Shaping a nanobody against a DUF7678 domain-containing protein

A proline sits in a loop of the target, a DUF7678 domain-containing protein, with a lysine next door and strand and helix surfaces completing the site. The structures and outcomes described here are computed predictions, unverified by measurement.

Target sequence: MWSEGILTGPKTGVPYKYWVKHYEEGSEFGIDGGRISKLTIRRLNDHRDLCNYDRGWDVKPAGEVRAVYAMILEKYN

Starting nanobody: QVQLQESGGGLVQAGGSLRLSCAASGNISSAIYLGWYRQAPGKEREFVAGIAGSFTEYADSVKGRFTISRDNAKNTVYLQMNSLKPEDTAVYYCAAGFLNRLNPYWGQGTQVTVSS

Folding the sequences together gives this model.
């Protein structure tokens, strides 16, 4: 199942868009064995992808994107 | 609907400590993040500290001196401020953010004044 949305970076106030593929149960492919198998977080002021997980880490969140990432995990993982 | 009310501000001498509280009305046990911000006269509001789940983050200017914590049973977030400096003088605001909502809810603020 795919979900998407936007939210505000807590330090900068800039909007981020996210896309998340998630399941009803966790798996070895999920973030920390959780339900999220794919996640992208894009900063909308410059369109850069600052977090990307695809059954494994490609771009780990850093800086305030860690807060954005934590918010998404609370909902979907 | 969420309403936030800060308390615990006041006048304190440099080197002192204060503990700010932010009590929420409504159901914020599922709030995605809680943060503290401050605004000194003539300056823009700035981030101080935030908490989302087990993740915490601090502005560089307060690291090692301030601690954010959350008590979900009391719908309250705290800011423990130690080793206060005159430059920490500001109105402190708490804010609550939710997933898929761009604008957080804001409190009315509490004044912290640090005298030398």

Numbering is sequential along each chain, with no antibody scheme. Each step makes one or more swaps in the binder and is compared with the parent, the best design so far.

Is S30R+G97F likely to gain or lose affinity, when neither S30 in CDR1 nor G97 in CDR3 has a steady target contact? It is predicted to gain a great deal, and becomes the parent. F97 packs against target T8 and P10, while R30 has no steady partner. A ring filling space that glycine left empty is a plausible reason, though the swaps are not tested separately.

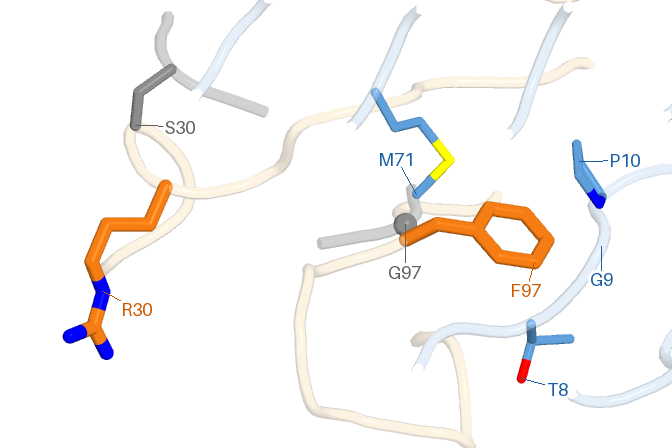
G97F and S30R near target T8, G9, P10 and M71, with old side chains gray, new ones orange and target residues blue. These views use one predicted model apiece and draw its polar contacts as dashes; the discussion ignores those that don't recur across predictions.

Is E57G, which removes a CDR2 glutamate that rests against target K11 and forms a salt bridge with it, likely to harm binding? Yes, severely in the prediction, so the parent stays. The variant cannot be placed on the target with confidence. Losing the charge pair and loosening the backbone could both contribute.

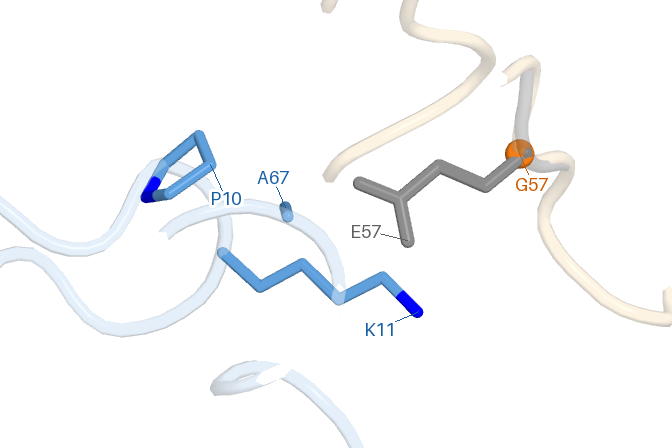
E57G laid onto the parent's pose, near target P10, K11 and A67.

Does R101L, at a CDR3 position that only grazes target I6 and T8, leave affinity intact? Yes, predicted affinity holds, and the parent is kept. Leucine makes the same glancing contacts, and binder E57 stops packing against target K11. The arginine's charge seems to matter little at this edge of the interface.

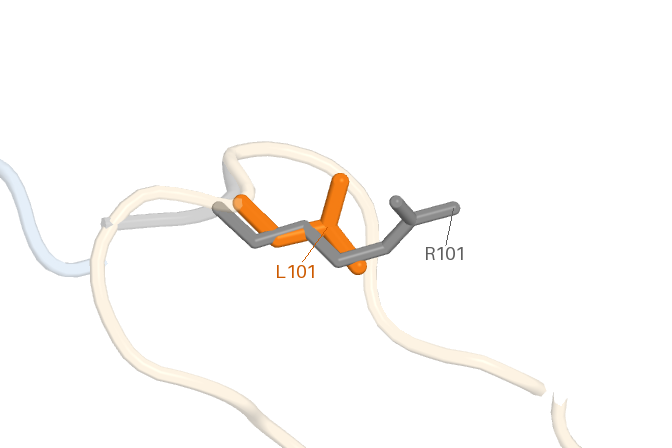
R101L, with no target residue near enough to be drawn.

Does L99I improve binding, given that this CDR3 leucine lies against target L7, Y18, M71 and K75? Yes, predicted binding improves, and the swap is carried forward. I99 keeps only L7 and K75. Binder N100 also loses its hydrogen bond to target Y18, and binder L102 its packing on target L7. The contacts do not explain the gain, though branching near the backbone may steady the loop.

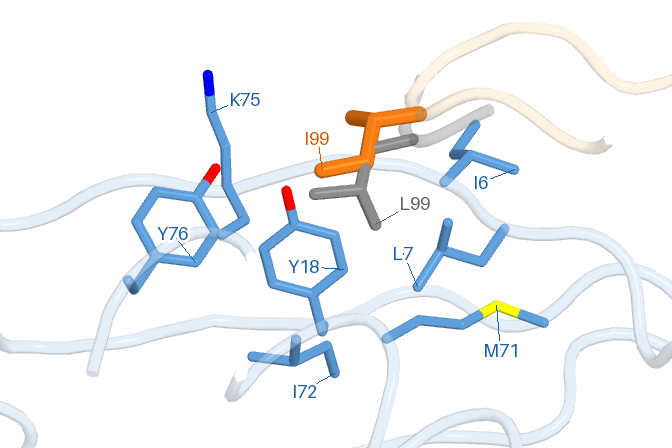
L99I among target L7, Y18, M71, I72 and K75.

What does Y33R+R101Y do to binding, when Y33 in CDR1 covers target P10, A67 and M71 and R101 skims I6 and T8? Predicted binding becomes much weaker, and the pair is dropped. R33 still reaches P10 and M71 but misses A67, while Y101 stays peripheral. Since position 101 tolerated leucine, the likelier cause is a charge replacing a ring on a nonpolar patch.

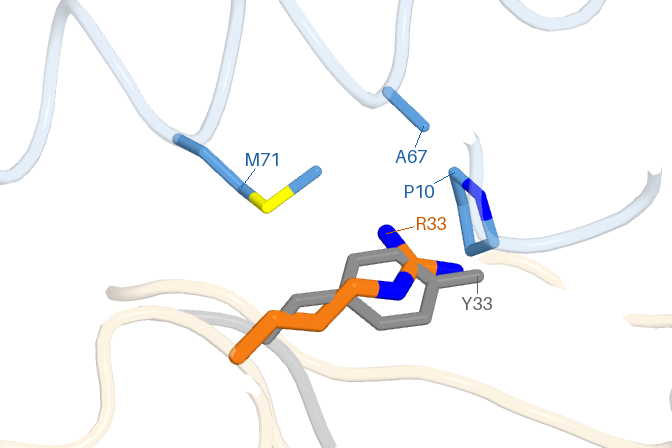
Y33R beside target P10, A67 and M71.

In CDR2, F55 lies on target R66, A67 and A70, and E57 pairs with target K11. Would F55I+E57W gain or lose affinity? It is predicted to lose heavily, so the parent stands. I55 holds only A70, and W57 settles on A67 with no salt bridge. Binder Y33 and A52 lose target A67 and A70, respectively. Both reduced helix coverage and the missing charge may be responsible.

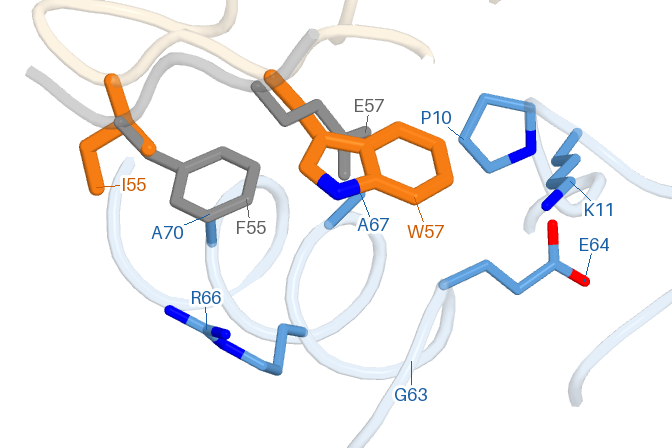
F55I and E57W near target K11, R66, A67 and A70.

Is G53H harmful, at a CDR2 glycine that just brushes target E74? Yes, it is predicted to be very harmful and is set aside. H53 packs against E74, and some contacts appear elsewhere, including binder I99 with target I72. However, binder A52 leaves target A70 and binder F55 leaves target R66. A side chain here may push CDR2 off its seat on the helix.

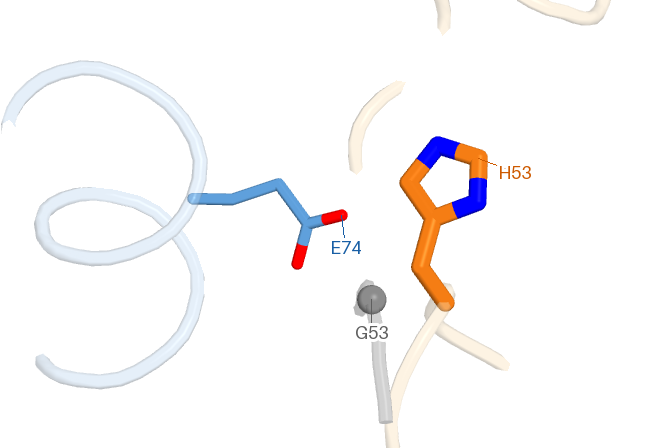
G53H next to target E74.

Binder F97 rests on target T8 and P10, and N100 hydrogen-bonds to the backbone of target I6. Does affinity survive F97V+N100S? No, predicted affinity drops sharply, and the parent remains. No reliable pose emerges. Shortening both side chains may weaken CDR3's hold on the strand and loop, but the blame cannot be divided.

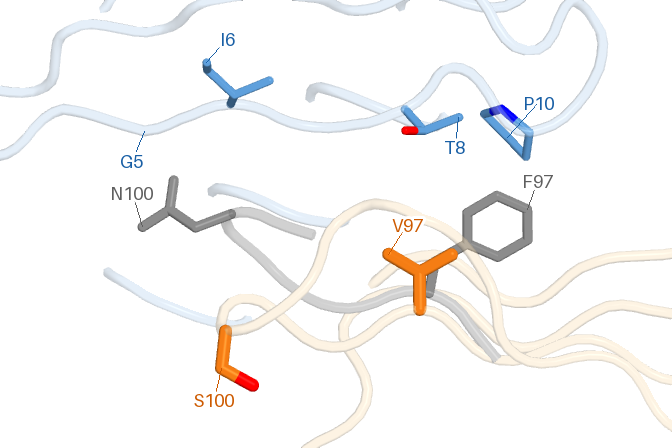
F97V and N100S laid onto the parent's pose, near target G5, I6, T8 and P10.

Does I32T+L34M improve binding, when I32 in CDR1 touches target L7 and M71 and L34 has no steady contact? Yes, binding is predicted to improve, making this the parent. Neither new residue contacts the target steadily. Instead, binder R30 and A31 now meet target E74, R30 through a salt bridge, and binder E57 adds a salt bridge to target R66. A small repositioning of the loops may outweigh the packing lost at target L7 and A70.

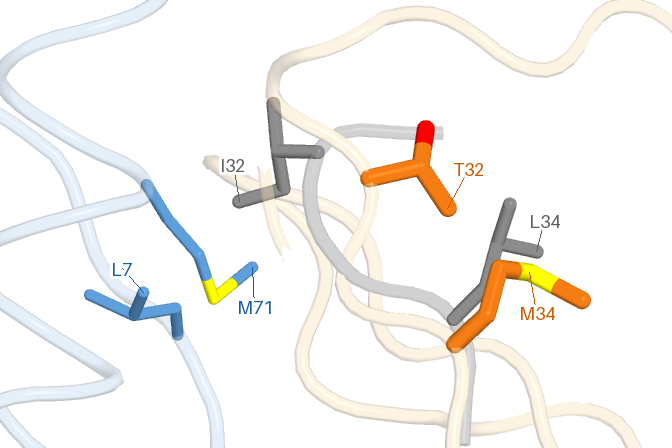
I32T and L34M near target L7 and M71.

What follows from G53I+F97Y, with G53 just reaching target E74 and F97 lying on target T8 and P10? Modelled binding becomes far weaker, and neither swap is kept. Y97 retains P10 but loses T8. I53 and binder T32 now pack against E74, while binder R30 and A31 lose it, salt bridge included. Crowding at position 53 would fit the histidine result, though the added hydroxyl at 97 may also cost something.

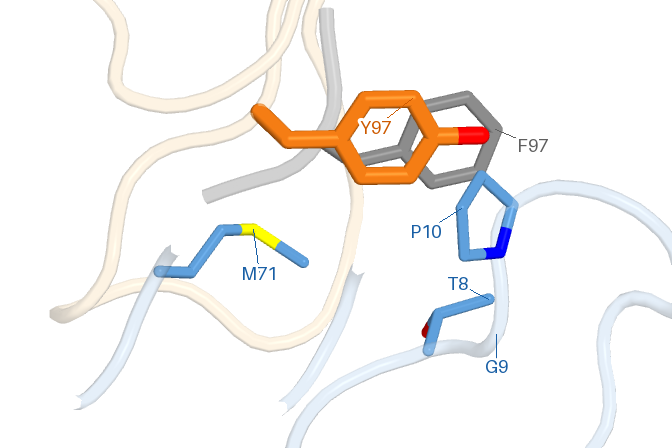
F97Y near target T8, G9, P10 and M71.

Binder Y33 spans target P10, A67 and M71, while L102 in CDR3 packs on target I6, L7 and P15 and bonds through its backbone to T8. Is Y33V+L102M likely to gain or lose affinity? A large loss is predicted, so the parent is unchanged. V33 touches the same residues, and M102 gives up only L7. Binder R30 loses target E74, and binder F55 loses target A70. Valine may fill the tyrosine's space poorly, although methionine could share the blame.

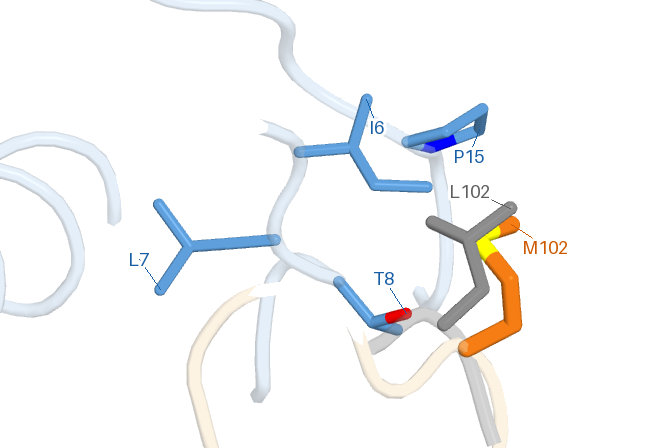
L102M beside target I6, L7, T8 and P15.

Is E57D, which shortens the acid bridging target K11 and R66, likely to be harmful? No, it is predicted to be neutral, and the parent keeps its glutamate. Aspartate makes both salt bridges, suggesting that charge matters more here than reach.

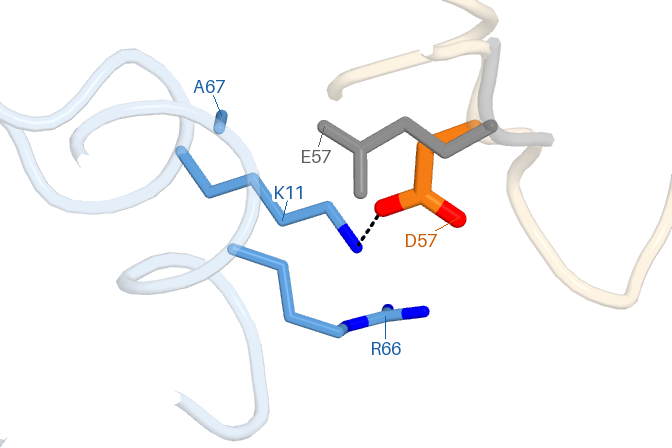
E57D near target K11, R66 and A67.

In CDR3, F98 grazes target L7 and M71, and R101 grazes target I6, L7 and T8. Does F98V+R101W leave affinity intact? Yes, computed affinity is about the same, and the parent stays. Both new residues remain marginal to the interface, which probably explains the tolerance. Binder I99 trades target I72 for L7, and binder N100 loses the bond to target Y18 that it had regained.

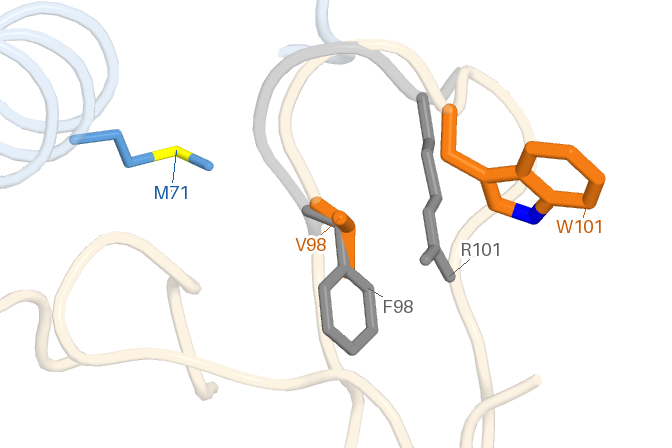
F98V and R101W near target M71.

Does E57L, replacing the partner of target K11 and R66, improve binding? No, it makes predicted binding worse and is discarded. Leucine makes only faint contact with target E64 and R66. It is close to aspartate in size, so the missing negative charge is the likely cause.

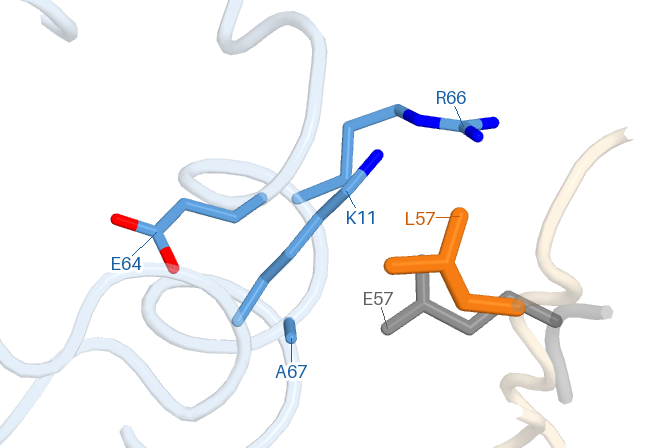
E57L near target K11, E64, R66 and A67.

What is the consequence of Y33D+F97K, where Y33 covers target P10, A67 and M71 and F97 covers T8 and P10? Predicted binding becomes much weaker, and the parent is retained. The model finds no convincing placement. Both rings around the proline have become charged groups, which are probably costly to bury against this largely nonpolar surface.

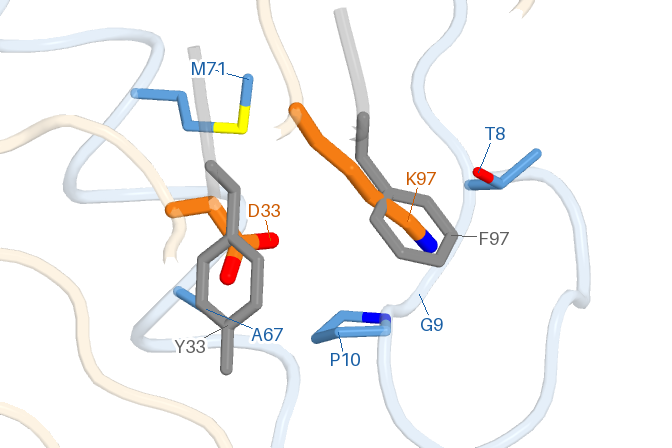
Y33D and F97K laid out near target T8, P10, A67 and M71.

Binder A31 sits against target E74, and N100 hydrogen-bonds to target Y18 and the I6 backbone. Would A31L+N100Q gain or lose affinity? It is predicted to lose, and is not adopted. L31 has no steady contact. Q100 keeps the I6 backbone bond but exchanges Y18 for target Y76 and the E4 backbone. The salt bridges from binder R30 to target E74 and binder E57 to target R66 disappear, perhaps outweighing the new hydrogen bonds.

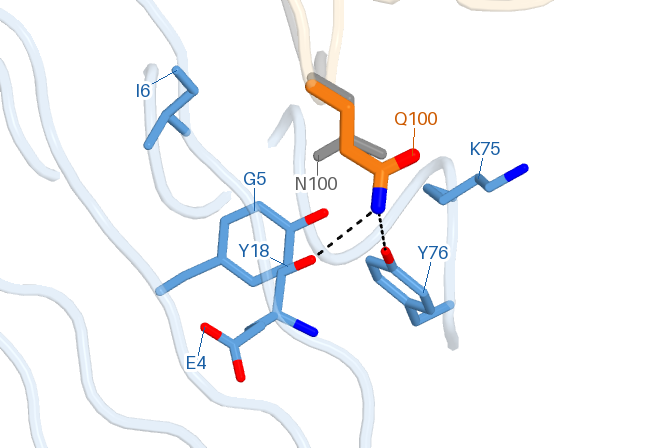
N100Q among target E4, I6, Y18 and Y76.

The best design overall carries S30R+I32T+L34M+G97F+L99I. It is predicted to bind far better than the start, with a confidently modelled interface.

Final sequence: QVQLQESGGGLVQAGGSLRLSCAASGNISRATYMGWYRQAPGKEREFVAGIAGSFTEYADSVKGRFTISRDNAKNTVYLQMNSLKPEDTAVYYCAAFFINRLNPYWGQGTQVTVSS

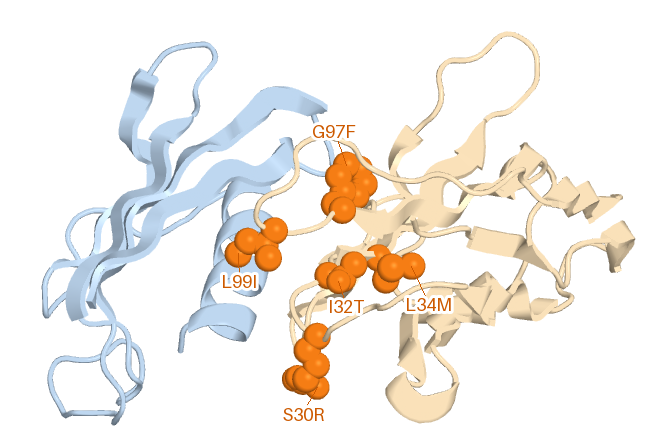
The final complex, with the target pale blue, the binder pale orange and side chains that differ from the start as orange spheres.

What does this target want from a binder? The predictions favor aromatic rings around target P10, supplied by binder Y33 and F97, and another, F55, on the helix at target R66, A67 and A70. They favor an acid at binder 57, glutamate or aspartate, to pair with target K11 and R66. In CDR3, isoleucine is preferred to leucine at 99, against target Y18, M71, I72 and K75, while N100 and L102 form backbone bonds with target I6 and T8. In the preferred CDR1, with T32 and M34, binder R30 and A31 reach target E74. The untested framework residues Y37 and F47 hold the target's P10 backbone and K11, respectively.

The predictions disfavor adding bulk at binder G53 or removing the acid at 57. Every variant that replaces Y33, F55, F97 or N100 also fares worse, although each includes a second swap. Binder positions 98 and 101 appear tolerant, with little to gain from the changes tried.